Changing a nanobody against a Rhodothermaceae nucleotidyltransferase family protein

A lone tyrosine marks the site on this target, a nucleotidyltransferase family protein from Rhodothermaceae. It sits on a loop between an acidic loop and a helical stretch rich in leucine and lysine. All structures and binding outcomes here came from computational prediction, and none was measured in an experiment.

Target sequence: MPTHNSITGMPRLQPEVQHALAFTRQWLQRAYGERLHHLILYGSQARGEAHAESDVDLILVLQGPVDIATELKRLTVLKLELLDRFGRYVSFQPVDVHTFQDTSHPFFRNVHAEGISLL

Starting nanobody: QVQLVESGGGLVQAGGSLRLSCAASGSTLRVIRQGWYRQAPGKERELVAAIRMNGIINYADSVKGRFTISRDNAKNTVYLQMNSLKPEDTAVYYCNFMGVRVVGGLLERFSYWGKGTPVTVSS

A model of the two together, with the target as the first chain:
């Protein structure tokens, strides 16, 4: 599992990305409650390779069955809010805990190696 | 379909000024970012200036204090005022619009580029 880090303890992130992640975490905690298992930062932000215009890539790990389309539609409101408030396009990949733990898939294997847990 | 048309390029002496315009036509997008990029011969395209929907503006270090990006949302137009021009500003300048649309309840992102407008700064 990715190492947990405080958002404010990640100095390589631009301030508006830090604020966007904090807003996202709070919003998801309110929307999902105990169903929210992990929130994982990955991609260029997690690798420290982001530039001023880089996207923010998140994996949303949820307990119980996940209907990806349902969760993405719910997240549309949050994504628009993040654009409006912070000027950042944030992508989400909703996934159930069991699928996230399947390291036979190269993508999740890389996330476990390089991702940063925000919970 | 969105089409972007740049104008305002040309030949100018060092120390001079130019104002670039980029007008968008076609289908309407919710625009989230508008920007100017440039590409000199043999070099990679680089960001010059961008303005986000929330008003945050970013400039390349090489143009700060000399270039100003602005927009007129009613006309779907973005501008680049280029002052104190230098020979190293010589490039083809491209505008870029990034927008979003809700399709079937999902947020989708689209990016459009103009064909470019050449700028030559002579010494």
């Amino acid at each position: 599992m990715p190492t947990h880090n405080s958002i404010t303890g990640m100095p390589r992130l631009q301030p508006e990305v830090q604020h966007a992640l904090a807003f996202t975490r709070q919003w998801l905690q309110r929307a999902y409650g105990e169903r929210l298992h992990h929130l994982i930062l990955y991609g260029s932000q997690a690798r420290g390779e982001a530039h001023a215009e880089s996207d923010v890539d998140l994996i949303l790990v949820l307990q119980g069955p996940v209907d990806i389309a349902t969760e993405l539609k719910r997240l549309t409101v949050l994504k628009l809010e993040l654009l409006d408030r912070f000027g950042r396009y944030v992508s989400f990949q909703p996934v159930d805990v069991h699928t996230f733990q399947d390291t036979s898939h190269p993508f999740f294997r890389n996330v476990h190696a390089e991702g940063i847990s925000l919970l | 379909q969105v089409q972007l048309v740049e104008s305002g390029g040309g030949l100018v002496q060092a120390g001079g000024s130019l104002r670039l315009s980029c007008a968008a036509s076609g289908s309407t997008l919710r625009v989230i970012r508008q920007g100017w990029y440039r590409q000199a011969p043999g070099k990679e395209r680089e960001l010059v200036a961008a303005i986000r929907m929330n008003g945050i503006i970013n400039y390349a270090d090489s143009v700060k204090g000399r270039f100003t990006i602005s927009r007129d949302n009613a006309k779907n137009t973005v501008y680049l005022q280029m002052n104190s021009l230098k020979p190293e500003d010589t490039a083809v300048y491209y505008c870029n619009f990034m927008g979003v649309r809700v399709v079937g309840g999902l947020l989708e992102r689209f990016s459009y580029w103009g064909k470019g407008t050449p700028v030559t700064v002579s010494s």

Numbering runs sequentially along each chain, without an antibody scheme. The nanobody's CDR3 lay across the helical stretch and reached the tyrosine, target Y89, while CDR1 and CDR2 approached target E53. Each variant was compared with the incumbent, the best design so far, which was initially the starting nanobody.

The first variant combined V100G and R109I in CDR3. V100 had packed against target L83 and Y89, while R109 formed a salt bridge with target D55 and also lay against Y89. Predicted binding was greatly reduced, and no reliable pose emerged. Losing both a hydrophobic contact and a charge pair was a plausible cause, though their shares could not be separated.

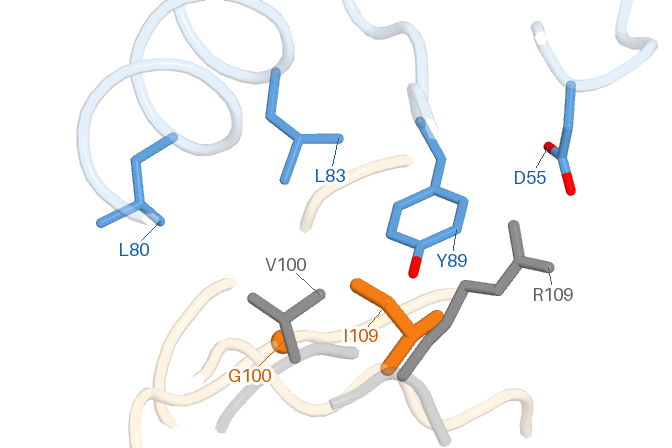
V100G and R109I near target D55, L80, L83 and Y89, with old side chains gray, new ones orange and target residues blue. Each close-up shows one of several predicted models, with close polar atoms joined by dashes; the text follows the consensus of the predictions, so the two can differ.

G105H put a side chain on a CDR3 glycine whose backbone hydrogen-bonded to target T76. The change reduced predicted binding. The histidine kept that bond and added packing against target K73, so the contacts did not explain the loss.

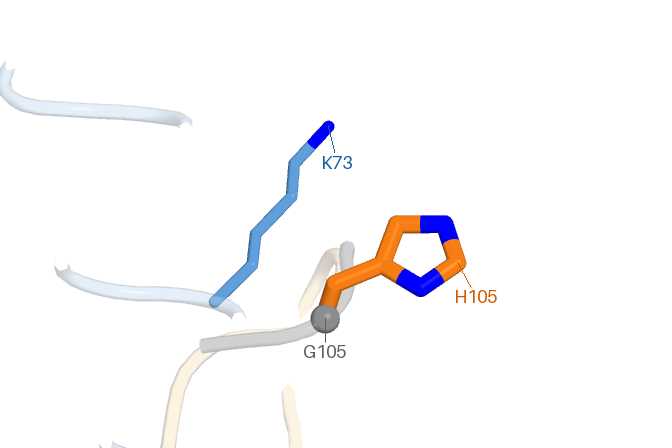
G105H beside target K73.

G105N placed a smaller polar group on the same glycine, again at the backbone bond to target T76. Predicted binding was reduced here too. Asparagine also kept the bond and reached target K73, a contact that evidently guaranteed no benefit.

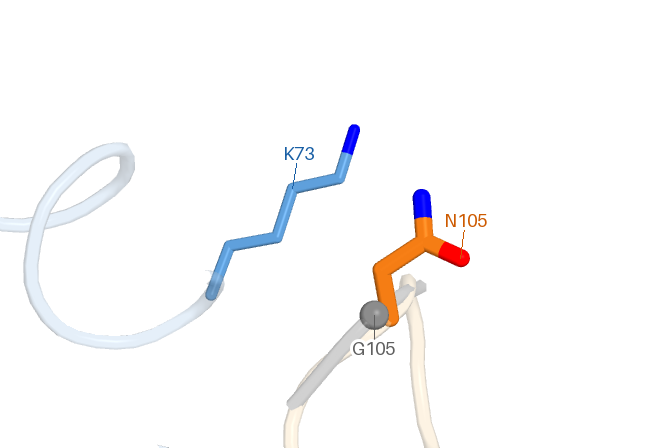
G105N beside target K73.

I56F in CDR2 came together with L106H in CDR3. I56 had only grazed target F86, whereas L106 packed against target L72 and K73. The pair reduced predicted binding. F56 found no stable partner, H106 kept both contacts, and the backbone of binder L107 gained a hydrogen bond to target K79. Histidine may have suited the greasy surface less than leucine, but neither change was tested alone.

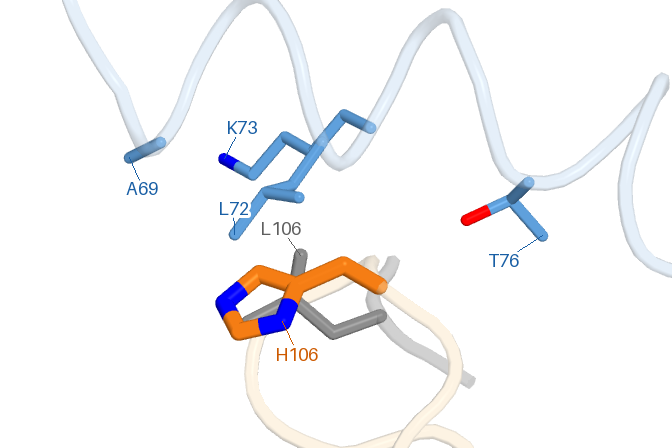
L106H with target A69, L72, K73 and T76.

G104L enlarged a CDR3 residue that just brushed target K73. Predicted binding was essentially unchanged, and the incumbent stayed. The leucine made no more contact than the glycine, probably leaving its hydrophobic surface unused.

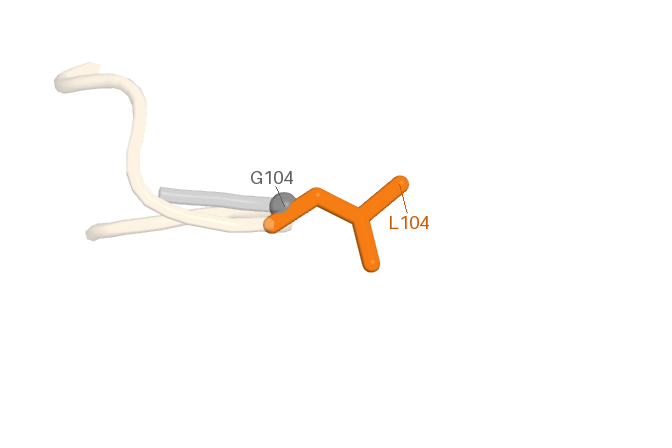
G104L, with no target residue close enough to draw.

L107T and R109T altered two CDR3 residues: the leucine resting on target K79 and L80, and the arginine engaging target D55 and Y89. This variant showed greatly reduced predicted binding and could not be placed with confidence. Threonine is short and uncharged, so it probably replaced neither the leucine's packing nor the arginine's salt bridge.

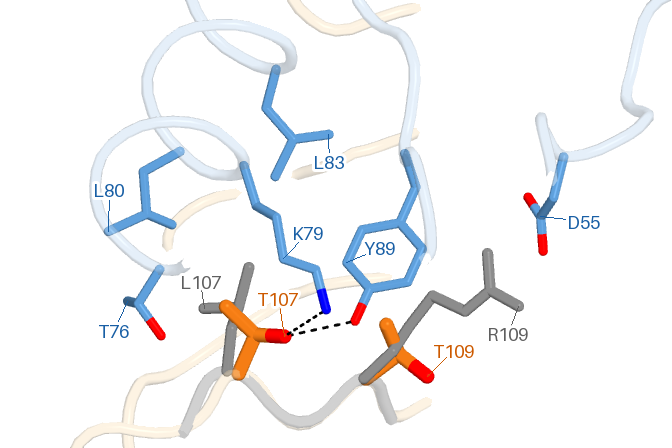
L107T and R109T with target D55, T76, K79, L80, L83 and Y89.

R52Q was paired with L107D. In CDR2, R52 had formed salt bridges with target E16 and E53, hydrogen-bonded to the backbone of target A52 and packed on target G87, despite the like charge of target R88 nearby. L107 lay on target K79 and L80. Predicted binding was sharply reduced, with no dependable pose. Removing a cation from between two glutamates or putting a carboxylate on a hydrophobic patch could each have been responsible.

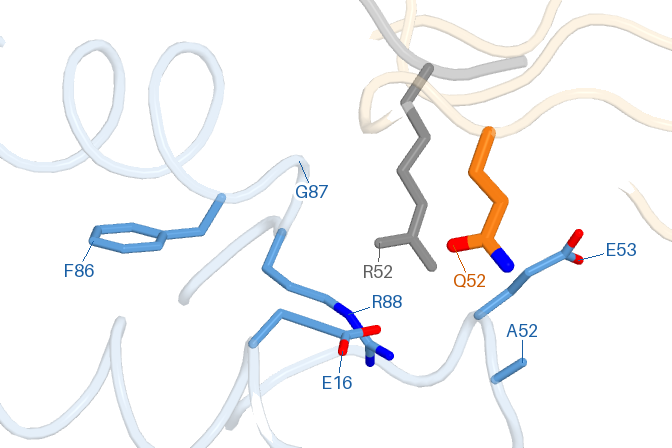
R52Q with target E16, A52, E53, F86, G87 and R88.

V100L and R109M changed the valine on target L83 and the arginine on target D55, both of which also touched Y89. Again predicted binding was greatly reduced and the pose uncertain. Methionine has length but no charge to offer an aspartate, although the larger leucine may also have fitted poorly.

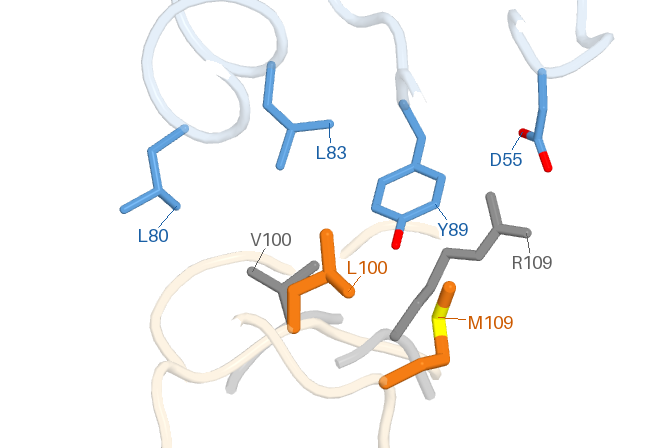
V100L and R109M with target D55, L80, L83 and Y89.

G105R returned to the glycine bonded to target T76. It left predicted binding about unchanged and was not carried forward. Arginine kept the bond and packed on target K73, just as histidine and asparagine had, and the contacts did not reveal why it was better tolerated.

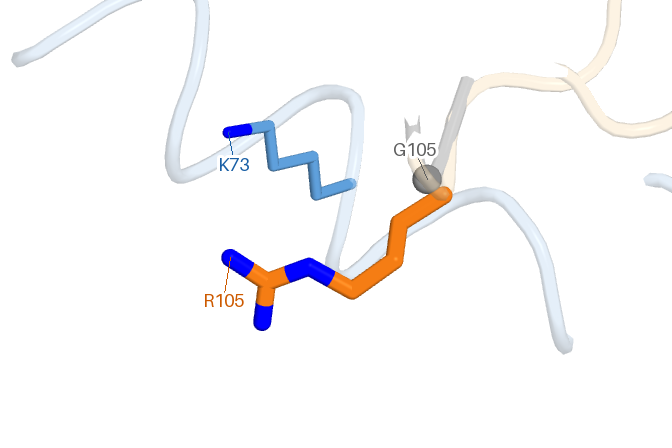
G105R beside target K73.

L107K was a single change to the leucine on target K79 and L80. Predicted binding was greatly reduced, and no trustworthy pose was found. Lysine probably brought a like charge close to K79 while giving up branched hydrophobic packing. A need for that packing would also fit the earlier threonine and aspartate variants.

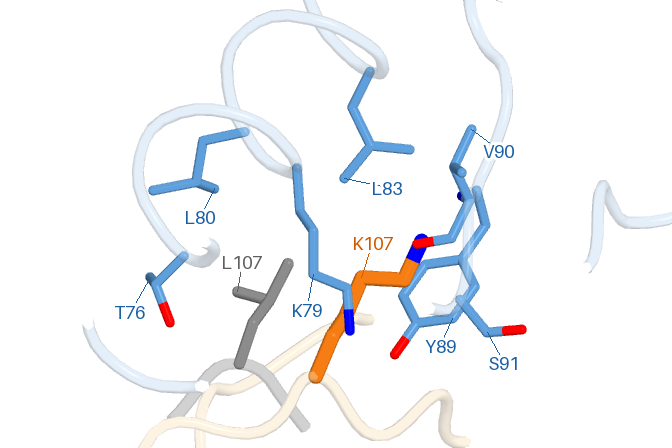
L107K overlaid on the earlier design's pose, with target T76, K79, L80, L83, Y89, V90 and S91.

I32V in CDR1 was combined with M98Q in CDR3. I32 had packed on target L83, and M98 had no persistent target contact. Predicted binding was improved, and this variant became the incumbent. V32 still met L83, and Q98 still had no steady partner. Elsewhere, binder R30, V102 and L107 gained packing on target L80, T76 and Y89, respectively. Binder R52 lost its contacts with target E53 and G87, and binder N58 its hydrogen bond to E53. The nanobody may have settled closer to the helical stretch, but neither change could be credited alone.

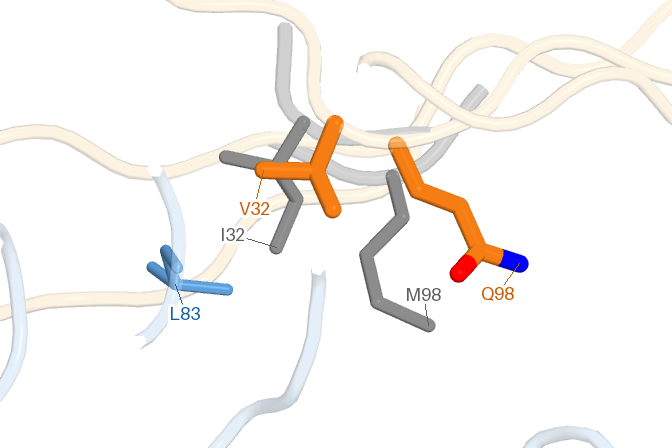
I32V and M98Q, with target L83.

R109N altered only the arginine on target D55 and Y89. The result was greatly reduced predicted binding, without a credible pose. Changing this position was thus sufficient for a large loss, probably because asparagine lacks both the charge and the reach for D55.

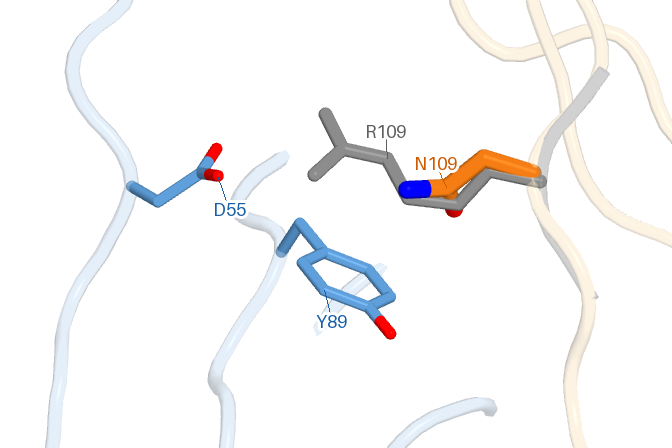
R109N with target D55 and Y89.

L106Y put an aromatic ring in place of the leucine on target L72 and K73. Predicted binding was effectively unchanged, so the incumbent kept its leucine. Tyrosine preserved both contacts and extended to target A69, suggesting room for a larger residue but little reward for filling it.

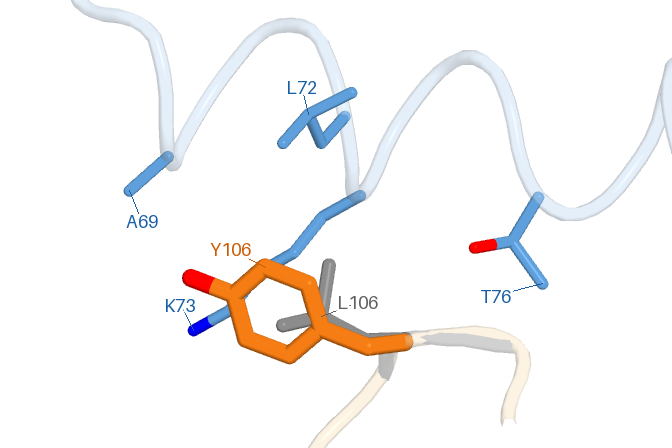
L106Y with target A69, L72, K73 and T76.

M53I changed a CDR2 methionine that packed on target L83. It improved predicted binding and was carried forward. Isoleucine only skimmed target L83, D84 and G87, and binder R52 lost its hydrogen bond to the backbone of target A52. The contacts did not account for the gain, though a shorter, less flexible side chain may have been easier to accommodate.

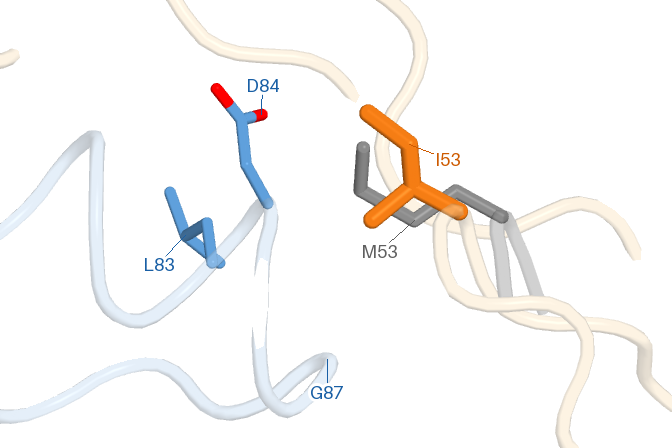
M53I with target L83, D84 and G87.

R109K kept the positive charge of the residue engaging target D55 and Y89. Predicted binding was reduced, though less severely than with asparagine. Lysine retained both contacts, while binder R52 regained its bond to target A52 and binder N54 lost packing on target G87. Charge seemed to supply much of what this position needed, with arginine's flat guanidinium group perhaps fitting the aspartate and the ring better.

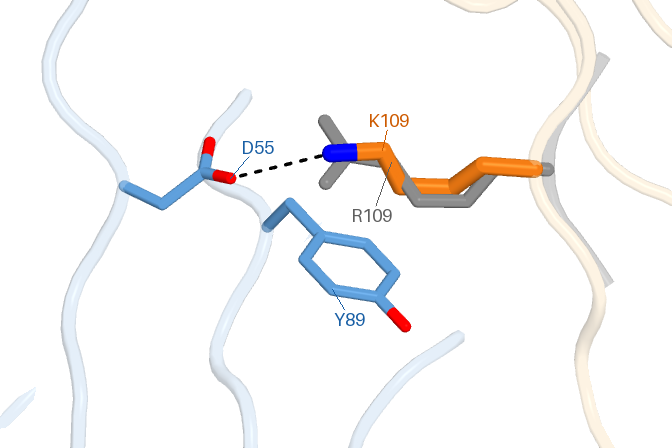
R109K with target D55 and Y89.

I56S shortened the CDR2 isoleucine, which in the incumbent packed against target E16. With this change predicted binding was improved, giving a new incumbent. Serine had no lasting target contact. Binder R52 exchanged its salt bridge with E16 for one with target E53 and recovered the bond to target A52, and framework L47 packed on E53. Removing hydrophobic bulk beside a glutamate may have let CDR2 settle against the acidic loop.

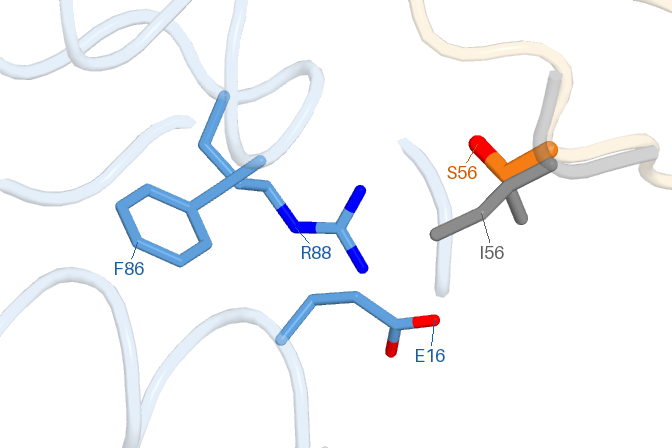
I56S with target E16, F86 and R88.

R33Y replaced the CDR1 arginine that formed a salt bridge with target E53. Predicted binding remained about unchanged, and the change was not kept. Y33 hardly reached E53 and binder R52 also lost its bridge there, but framework Y37 gained packing and a hydrogen bond with that glutamate. This new partner may have compensated for the lost charge pairs.

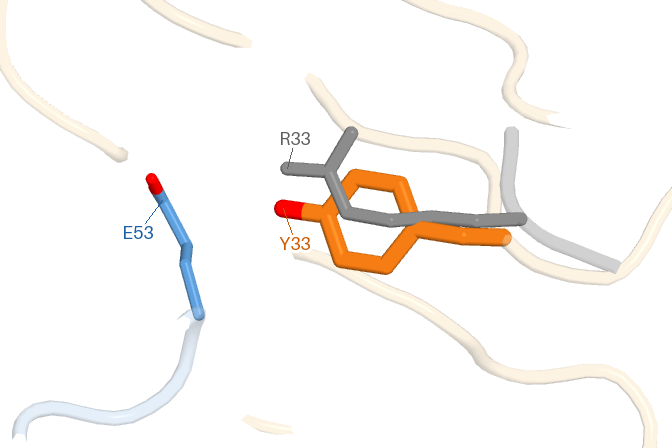
R33Y beside target E53.

G105M gave a long hydrophobic side chain to the glycine bonded to target T76. Predicted binding was greatly reduced. Methionine kept the bond and packed on target A69 and K73. Binder V100 and L107 gained contacts with target Y89 and T76, respectively, while binder L47, V102 and L106 lost theirs with target E53, T76 and K73. That reshuffling suggested a shifted fit, though it did not clearly explain the size of the loss.

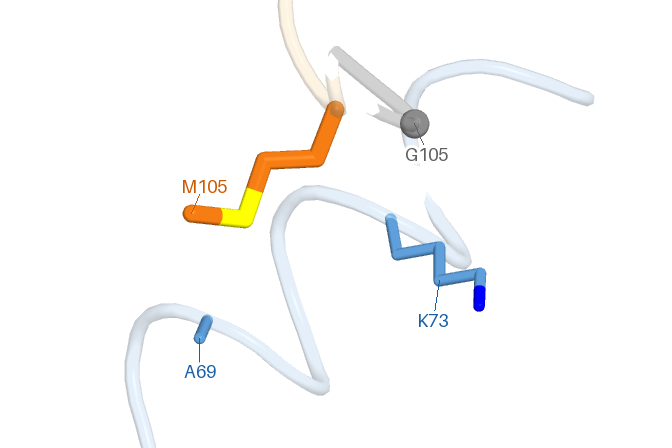
G105M with target A69 and K73.

The best design overall carried I32V, M53I, I56S and M98Q. Its predicted binding was greatly improved over the start, and its modelled interface was confident.

Final nanobody: QVQLVESGGGLVQAGGSLRLSCAASGSTLRVVRQGWYRQAPGKERELVAAIRINGSINYADSVKGRFTISRDNAKNTVYLQMNSLKPEDTAVYYCNFQGVRVVGGLLERFSYWGKGTPVTVSS

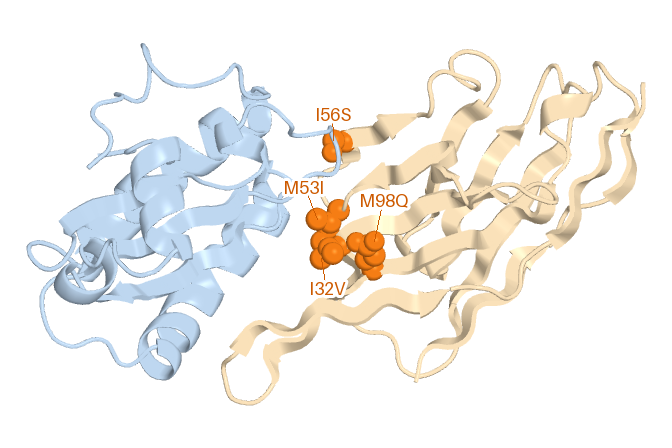
The final complex, with the target pale blue, the binder pale orange and side chains that differ from the start as orange spheres.

For this target, the predictions favored two anchors in the binder: arginine at 109, pairing with target D55 against Y89, and leucine at 107, on target K79 and L80. Around them, valines at binder 32 and 100 covered target L83, V102 met target T76, and leucine or tyrosine at 106 covered target L72 and K73. Binder R30 paired with target D84, and N54 bonded to the backbone of target F86. Binder R33 and R52 served target E53, although those salt bridges appeared replaceable.

At the margins, the predictions favored isoleucine over methionine at binder 53 and a small polar residue at 56, with glutamine at 98 supported only alongside V32. They argued against losing the charge at 109, putting a charge at 107, or adding a side chain at 105, where only arginine matched glycine. Extra contacts alone were a poor guide to predicted binding.